A protein surface that mixes acids, bases and exposed leucines asks several things of an antibody at once. Charged groups need partners to replace the water they lose on binding, while greasy side chains nearby need cover. Here that surface belongs to a ribbon-helix-helix (RHH) domain-containing protein from Pseudomonadota.

The target sequence is: MENRTARLTLLIDPAKKQIFEEICALHDLTPSQVVRQMIRDYVQQHGTPEQHARMPPNARLSTR

The starting antibody Fv is: VH: EVQLQQSGAELVKPGASVKLSCKASGYTFTKSAMHWVKQRPGRGLEWIGRIHPKKVVIKYNEKFKSKATLTVDKPSSTAYMQLSSLTSEDSAVYYCARAVTGDIIELDYWGQGTTLTVSS VL: QAVVTQESALTTSPGETVTLTCRSSTGAVGDVYEVNWVQEKPDHLFTGLIGGATVRIPGVPARFSGSLIGNKAALTITGAQTEDEAIYFCALLGVYDTVFGGGTKLTVL

Predicted structure:
């Protein structure tokens, strides 16, 4: 199951945060969905086969 | 009150181009993206693309990239979609829809639709 | 591009609770998509119902609720009314693609 109940917190430069939020809005995207996509892309690109196998099954393909 | 008023029905011949309009009122035009959507009977809804008027940021569905061109006129608060090289497959009802983006995305207001008929 | 699947038709009765679902071929709808639900009534009358998968758009009756269940998005109408007879579409708005479902025709007898 995809379960968005965990928190990842970071401190970033206020100007970078504002620029990021503005870009997201211009592209009709939320900051949270963009970060979730970045995390998914990073795991796909850099993860081991074992780490990929541990990804929640629902993050890859609908089970029909 | 937010309204999206679309241009009237069009009857065109194959090979021609047409430009459909969506006039927005009741909100600040440059603060929200406008989506364009195609509806054919039995085919559901197909997303064509979106345009954000502030910096004219555009994203197209790959299927429509060579078919549709999205533009805006900020002074008149009007979004446009030009469809080129028309075929009978382009016969459909076309909608504009506003997206409000913050912590979430809401497709809240839709235009009444413009019927396009392409026939010889 | 993702394929978004919805039930083609559902029938319910006034006062009953009915749930419509929305599934993507490319993965869980709640991972990278902002889910919307939209209602089409006769004469091409489209109205937004739910944004952010769960949030009622202002003015939408409280009987409409959205949720994420497993790999799917769900629209639940609690206490269906005859005026709820309509076609309901889900929209998945993502970073790389935006895709609509085929729509569910809801009949209220």

Every structure and binding outcome here comes from computer modeling, not measurement. Residues are numbered sequentially along each chain, not by an antibody scheme. Each variant is built on and compared with the parent sequence, the best design so far. The starting antibody cannot be placed on the target with confidence.

The first variant combines heavy-chain I105L with light-chain G27S and G30L, and the calculation disfavors it. Neither it nor the parent sequence settles into a reliable binding position, so there are no contacts to explain the difference.

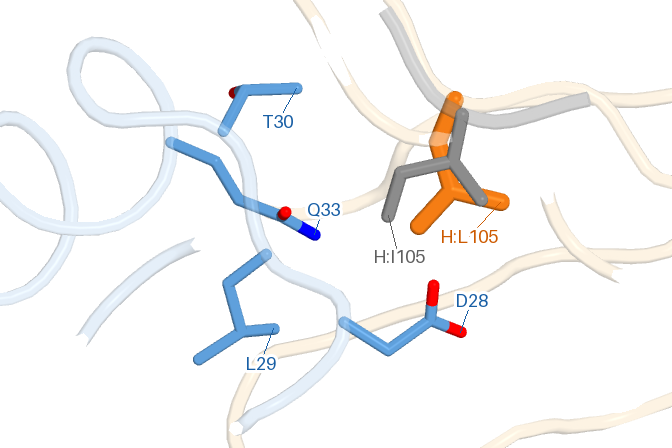
Heavy-chain I105L is shown with target D28, L29, T30 and Q33, with the old side chain gray, the new one orange and the target's residues blue. Each close-up shows one of several predicted models, with close polar atoms joined by dashes; the description keeps to bonds found in a majority of the models.

With heavy-chain A99S and light-chain A28S and L93N, predicted affinity is higher. A credible complex now emerges. Heavy-chain S99 hydrogen-bonds to target D28, while light-chain N93 bonds to that aspartate's backbone and, through its own backbone, to target Q33. Light-chain S28 rests against target E2 and makes a backbone hydrogen bond with target P57. Trading hydrocarbon for polar groups plausibly suits these loops, though no single mutation can take the credit. All three carry forward.

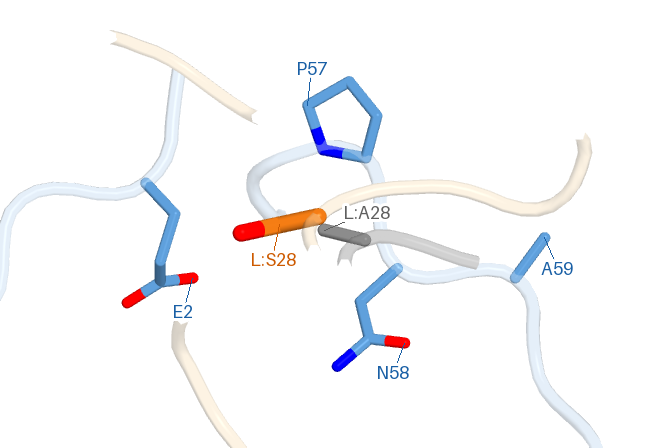
Light-chain A28S is shown with target E2, P57, N58 and A59.

Heavy-chain H52N with light-chain V32A and Y33D lowers predicted affinity. Heavy-chain N52 gives up the histidine's contact with target L26 for hydrogen bonds to target A25 and D28. Light-chain D33 gains a salt bridge to target R60, and light-chain A32 keeps the backbone bond to target Q33. However, heavy-chain H35 and S99 lose their bonds to target D28, and heavy-chain V57 leaves target L26. Those losses may outweigh the gains.

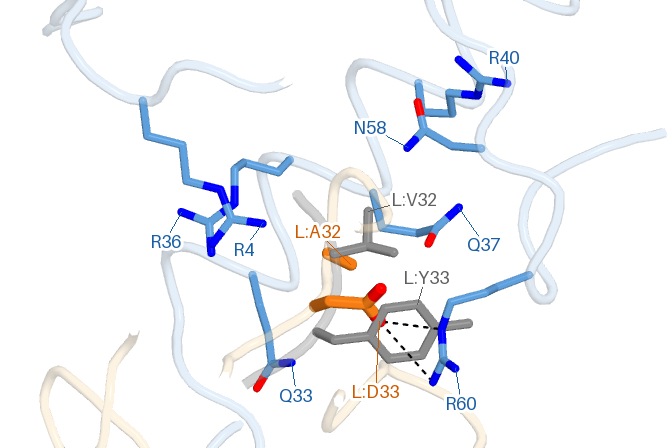
Light-chain V32A and Y33D appear with target residues including R4, Q33, Q37 and R60.

Light-chain V32Q, E34D and Y96R together are strongly disfavored by the calculation. In the parent sequence, light-chain E34 hydrogen-bonds to target T30 and pairs with target R36, light-chain Y96 bonds to target D41, and light-chain V32 and Y96 both lie against target Q37. The variant has no dependable binding geometry. A shorter acid or a missing aromatic ring could be responsible, as could the larger glutamine.

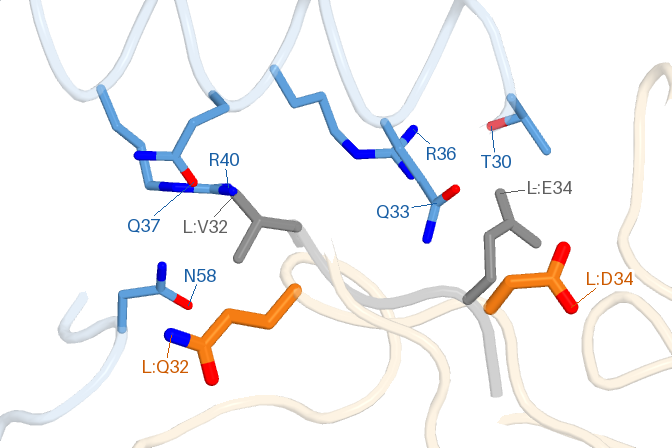
Light-chain V32Q and E34D appear with target residues including T30, Q33, R36 and Q37.

Heavy-chain I105R, alone in CDR-H3, raises predicted affinity. The isoleucine touches target D28, L29 and T30 but offers nothing to a negative charge. Arginine concentrates on target D28 and forms a salt bridge, while heavy-chain T101 picks up contact with target T30. Giving the enclosed aspartate a countercharge is the likely benefit. The mutation joins the parent sequence.

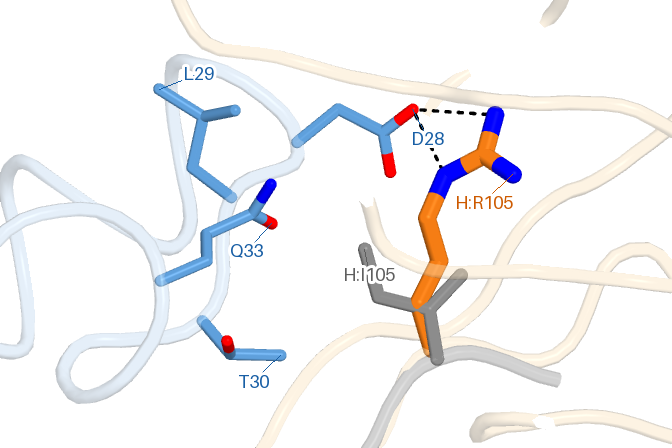
Heavy-chain I105R is shown with target D28, L29, T30 and Q33.

For light-chain G27N, S28V and V32T, all in CDR-L1, predicted affinity is lower. Light-chain N27 only grazes the target, V28 adds contact with target N58, and T32 adds a hydrogen bond to target Q37. These contacts do not explain the decline, although a new hydrogen bond need not repay the cost of stripping water from its partners.

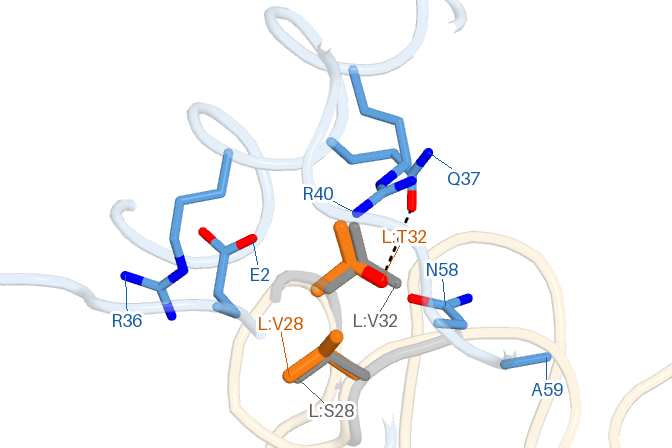
Light-chain V32T and S28V appear with target residues including E2, Q37 and N58.

The calculation disfavors heavy-chain T101Y and R105K combined with light-chain T26S. The tyrosine reaches target A25 and P31 but gives up the threonine's hydrogen bond to target D28. The lysine preserves the salt bridge to that aspartate, and the serine gains a backbone bond with target N58. A bulky ring may fit poorly in CDR-H3, or lysine may be an imperfect substitute for arginine.

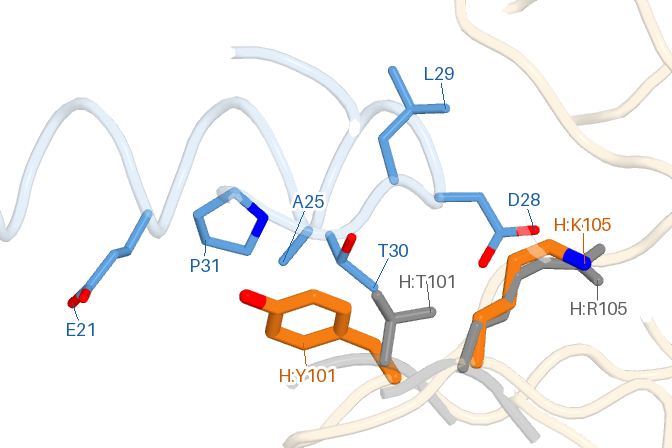
Heavy-chain T101Y and R105K appear with target residues including A25, D28, L29 and P31.

Heavy-chain T101R and I104N with light-chain G27N give lower predicted affinity. The new arginine hydrogen-bonds to target Q33 and the backbone of target D28, but heavy-chain R105 loses its salt bridge there and heavy-chain R50 loses its packing. Heavy-chain N104 makes no lasting contact, and light-chain N27 meets target N58. One reading is that the added arginine displaces better-placed neighbors.

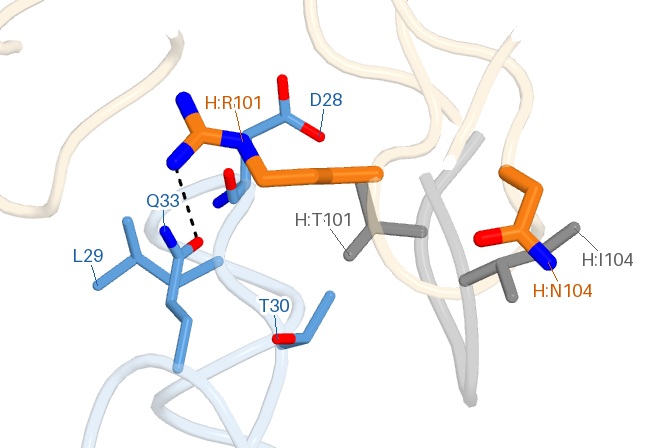
Heavy-chain T101R and I104N are shown with target D28, L29, T30 and Q33.

On its own, light-chain D97A is disfavored by the calculation. Neither side chain at this CDR-L3 position holds steady contact with the target, yet neighboring light-chain Y96 loses its hydrogen bond to target D41. The effect therefore looks indirect, perhaps through a shift in the loop.

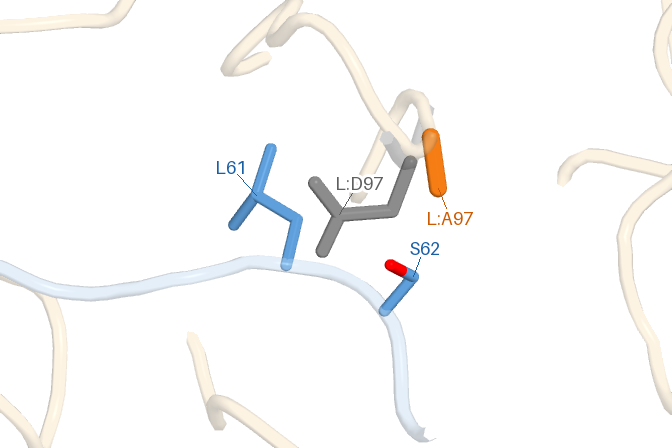
Light-chain D97A is shown with target L61 and S62.

When heavy-chain R50H and I104T accompany light-chain E34L, predicted affinity is much lower. No trustworthy complex remains. In the parent sequence, heavy-chain R50 bonds to the backbone of target H27 and lies against target D28, whereas heavy-chain I104 only brushes target T30. Histidine lacks arginine's reach, and leucine cannot reproduce the polar links from light-chain E34 to target T30 and R36. Either loss could be decisive.

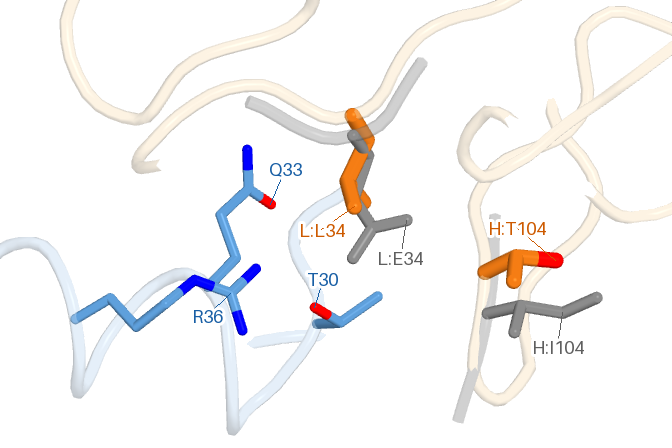
Light-chain E34L and heavy-chain I104T are shown with target T30, Q33 and R36.

Heavy-chain G102D with light-chain G27D and D31I is heavily disfavored by the calculation, and the antibody's placement becomes uncertain. Light-chain D31 sits near the like-charged target E2, but it also forms a salt bridge with target R40, which isoleucine cannot do. Replacing glycines at the edge of the interface with aspartates may also strain the loops.

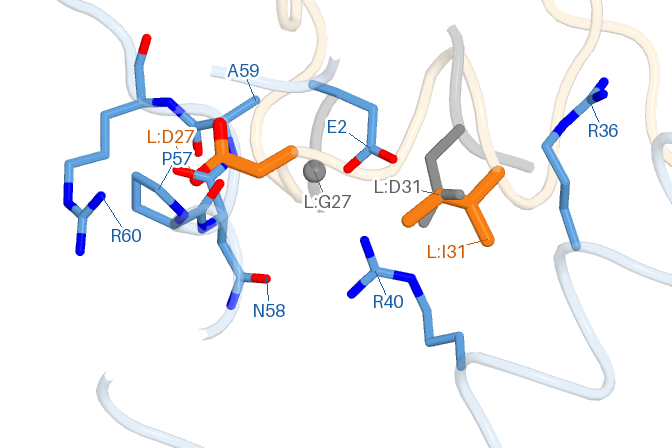
Light-chain D31I and G27D are overlaid on the parent sequence's pose, with target residues including E2, R36, R40 and N58.

Combining heavy-chain R105I with light-chain V32T and Y96F sharply lowers predicted affinity. The variant, which cannot be positioned reliably, lacks both the charge that pairs with target D28 and the hydroxyl suited to bonding target D41. Earlier designs form a modeled complex with either heavy-chain I105 or light-chain T32, so suspicion falls on light-chain Y96F or on the combination.

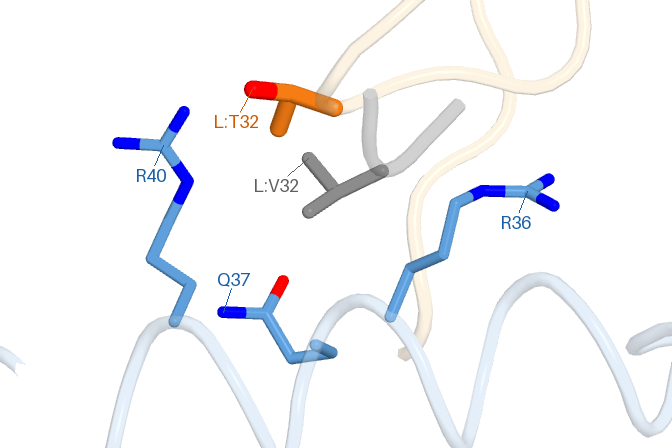
Light-chain V32T is overlaid on the parent sequence's pose, with target R36, Q37 and R40.

Light-chain G27Q leaves predicted affinity essentially unchanged. Where glycine skims target N58 and A59, glutamine leans on target R40 and makes a backbone hydrogen bond to target N58. Extra contact here apparently buys little, and the mutation is not kept.

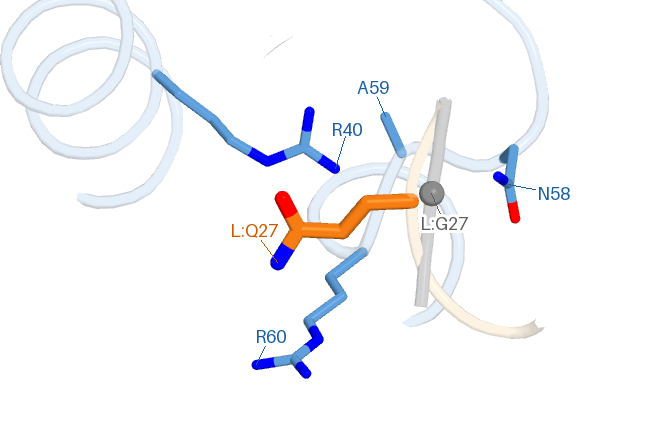
Light-chain G27Q is shown with target R40, N58, A59 and R60.

Heavy-chain I104N alone is about neutral in the calculation. Both side chains scarcely reach target T30. Elsewhere, the light chain gains contacts with target A59, R60 and L61, while heavy-chain T101 loses its bond to target D28 and some packing. These shifts may cancel, and the parent sequence stands.

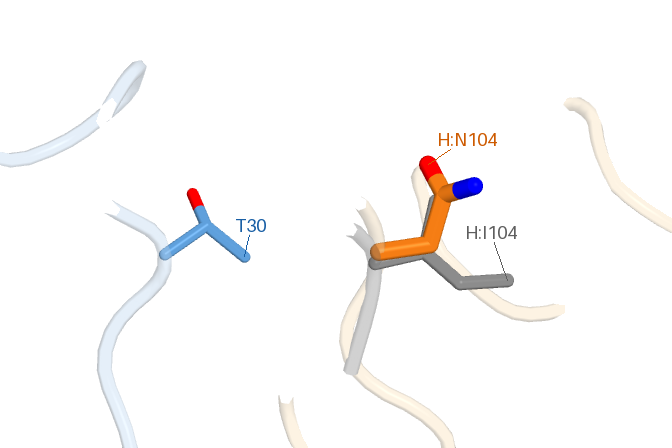
Heavy-chain I104N is shown with target T30.

With heavy-chain S99Y, predicted affinity is far lower. Tyrosine presses against target D28 without replacing the serine's hydrogen bond. Heavy-chain T101 also loses its bond to that aspartate and heavy-chain A33 loses contact with it, although heavy-chain R50 gains a salt bridge. This single change suggests that the space suits a small donor and that a large ring disrupts the surrounding network.

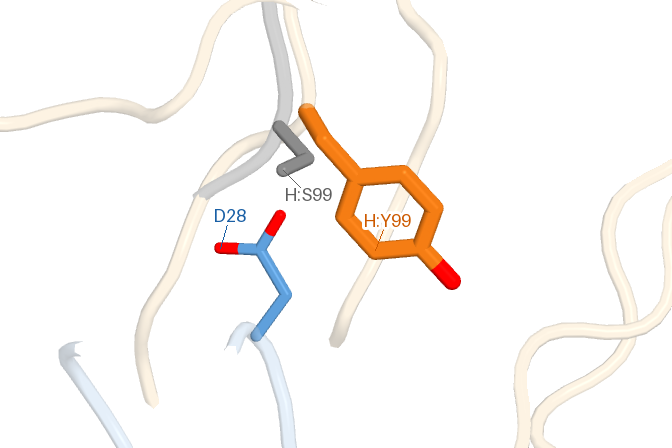
Heavy-chain S99Y is shown with target D28.

Heavy-chain K55E and T101A with light-chain D97A are favored by the calculation. Heavy-chain E55 touches target L26, as the lysine does. Heavy-chain A101 stays against target D28 and L29 but gives up the threonine's hydrogen bond. Light-chain A97 now meets target L61, and CDR-L1 gains contacts with target P57, A59 and R60. Closer engagement of that loop may explain the gain. Since light-chain D97A is disfavored alone, its effect seems to depend on its companions. All three mutations are kept.

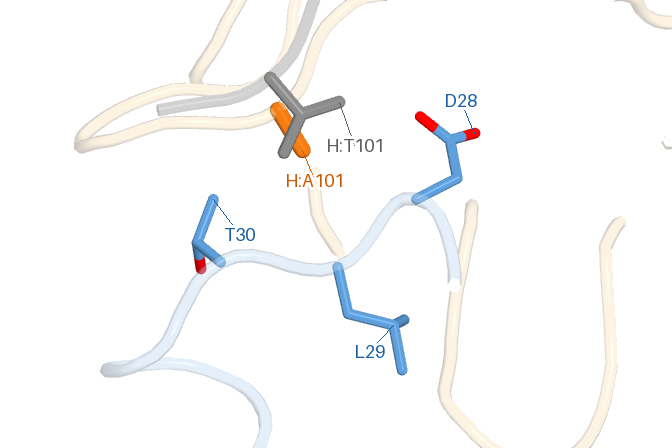
Heavy-chain T101A is shown with target D28, L29 and T30.

That variant is the best design overall: VH: EVQLQQSGAELVKPGASVKLSCKASGYTFTKSAMHWVKQRPGRGLEWIGRIHPKEVVIKYNEKFKSKATLTVDKPSSTAYMQLSSLTSEDSAVYYCARSVAGDIRELDYWGQGTTLTVSS VL: QAVVTQESALTTSPGETVTLTCRSSTGSVGDVYEVNWVQEKPDHLFTGLIGGATVRIPGVPARFSGSLIGNKAALTITGAQTEDEAIYFCALNGVYATVFGGGTKLTVL

It carries heavy-chain K55E, A99S, T101A and I105R, plus light-chain A28S, L93N and D97A. Its predicted affinity is far higher than the starting antibody's, with moderate confidence in the modeled interface.

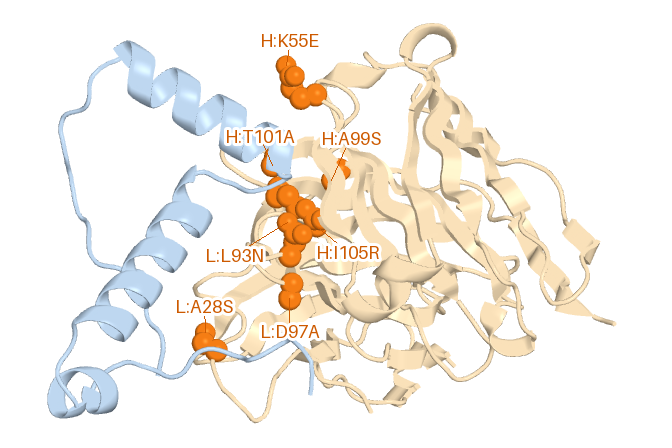
The whole final complex shows the target in pale blue and the antibody in pale orange, with side chains that differ from the start as orange spheres.

The predictions most clearly favor a polar pocket around target D28: a small donor at heavy-chain S99 and a positive charge at heavy-chain R105, supported by heavy-chain H35 and R50 and light-chain N93. Heavy-chain position 101 appears to suit a small residue and need not hydrogen-bond. Nearby, heavy-chain H52 and V57 cover target L26.

On the light chain, the favored design keeps the acids D31 and E34 facing the basic patch of target R36 and R40. Light-chain V32 lies against target Q37, light-chain Y96 bonds to target D41, and light-chain Y33, L92, A97 and V99 give target L61 a nonpolar resting place. The predictions argue against bulk at heavy-chain 99 and, less directly because the mutations come in groups, against bulk at heavy-chain 101 or replacing light-chain D31, E34 or Y96. They give little reason to chase new contacts at the expense of these.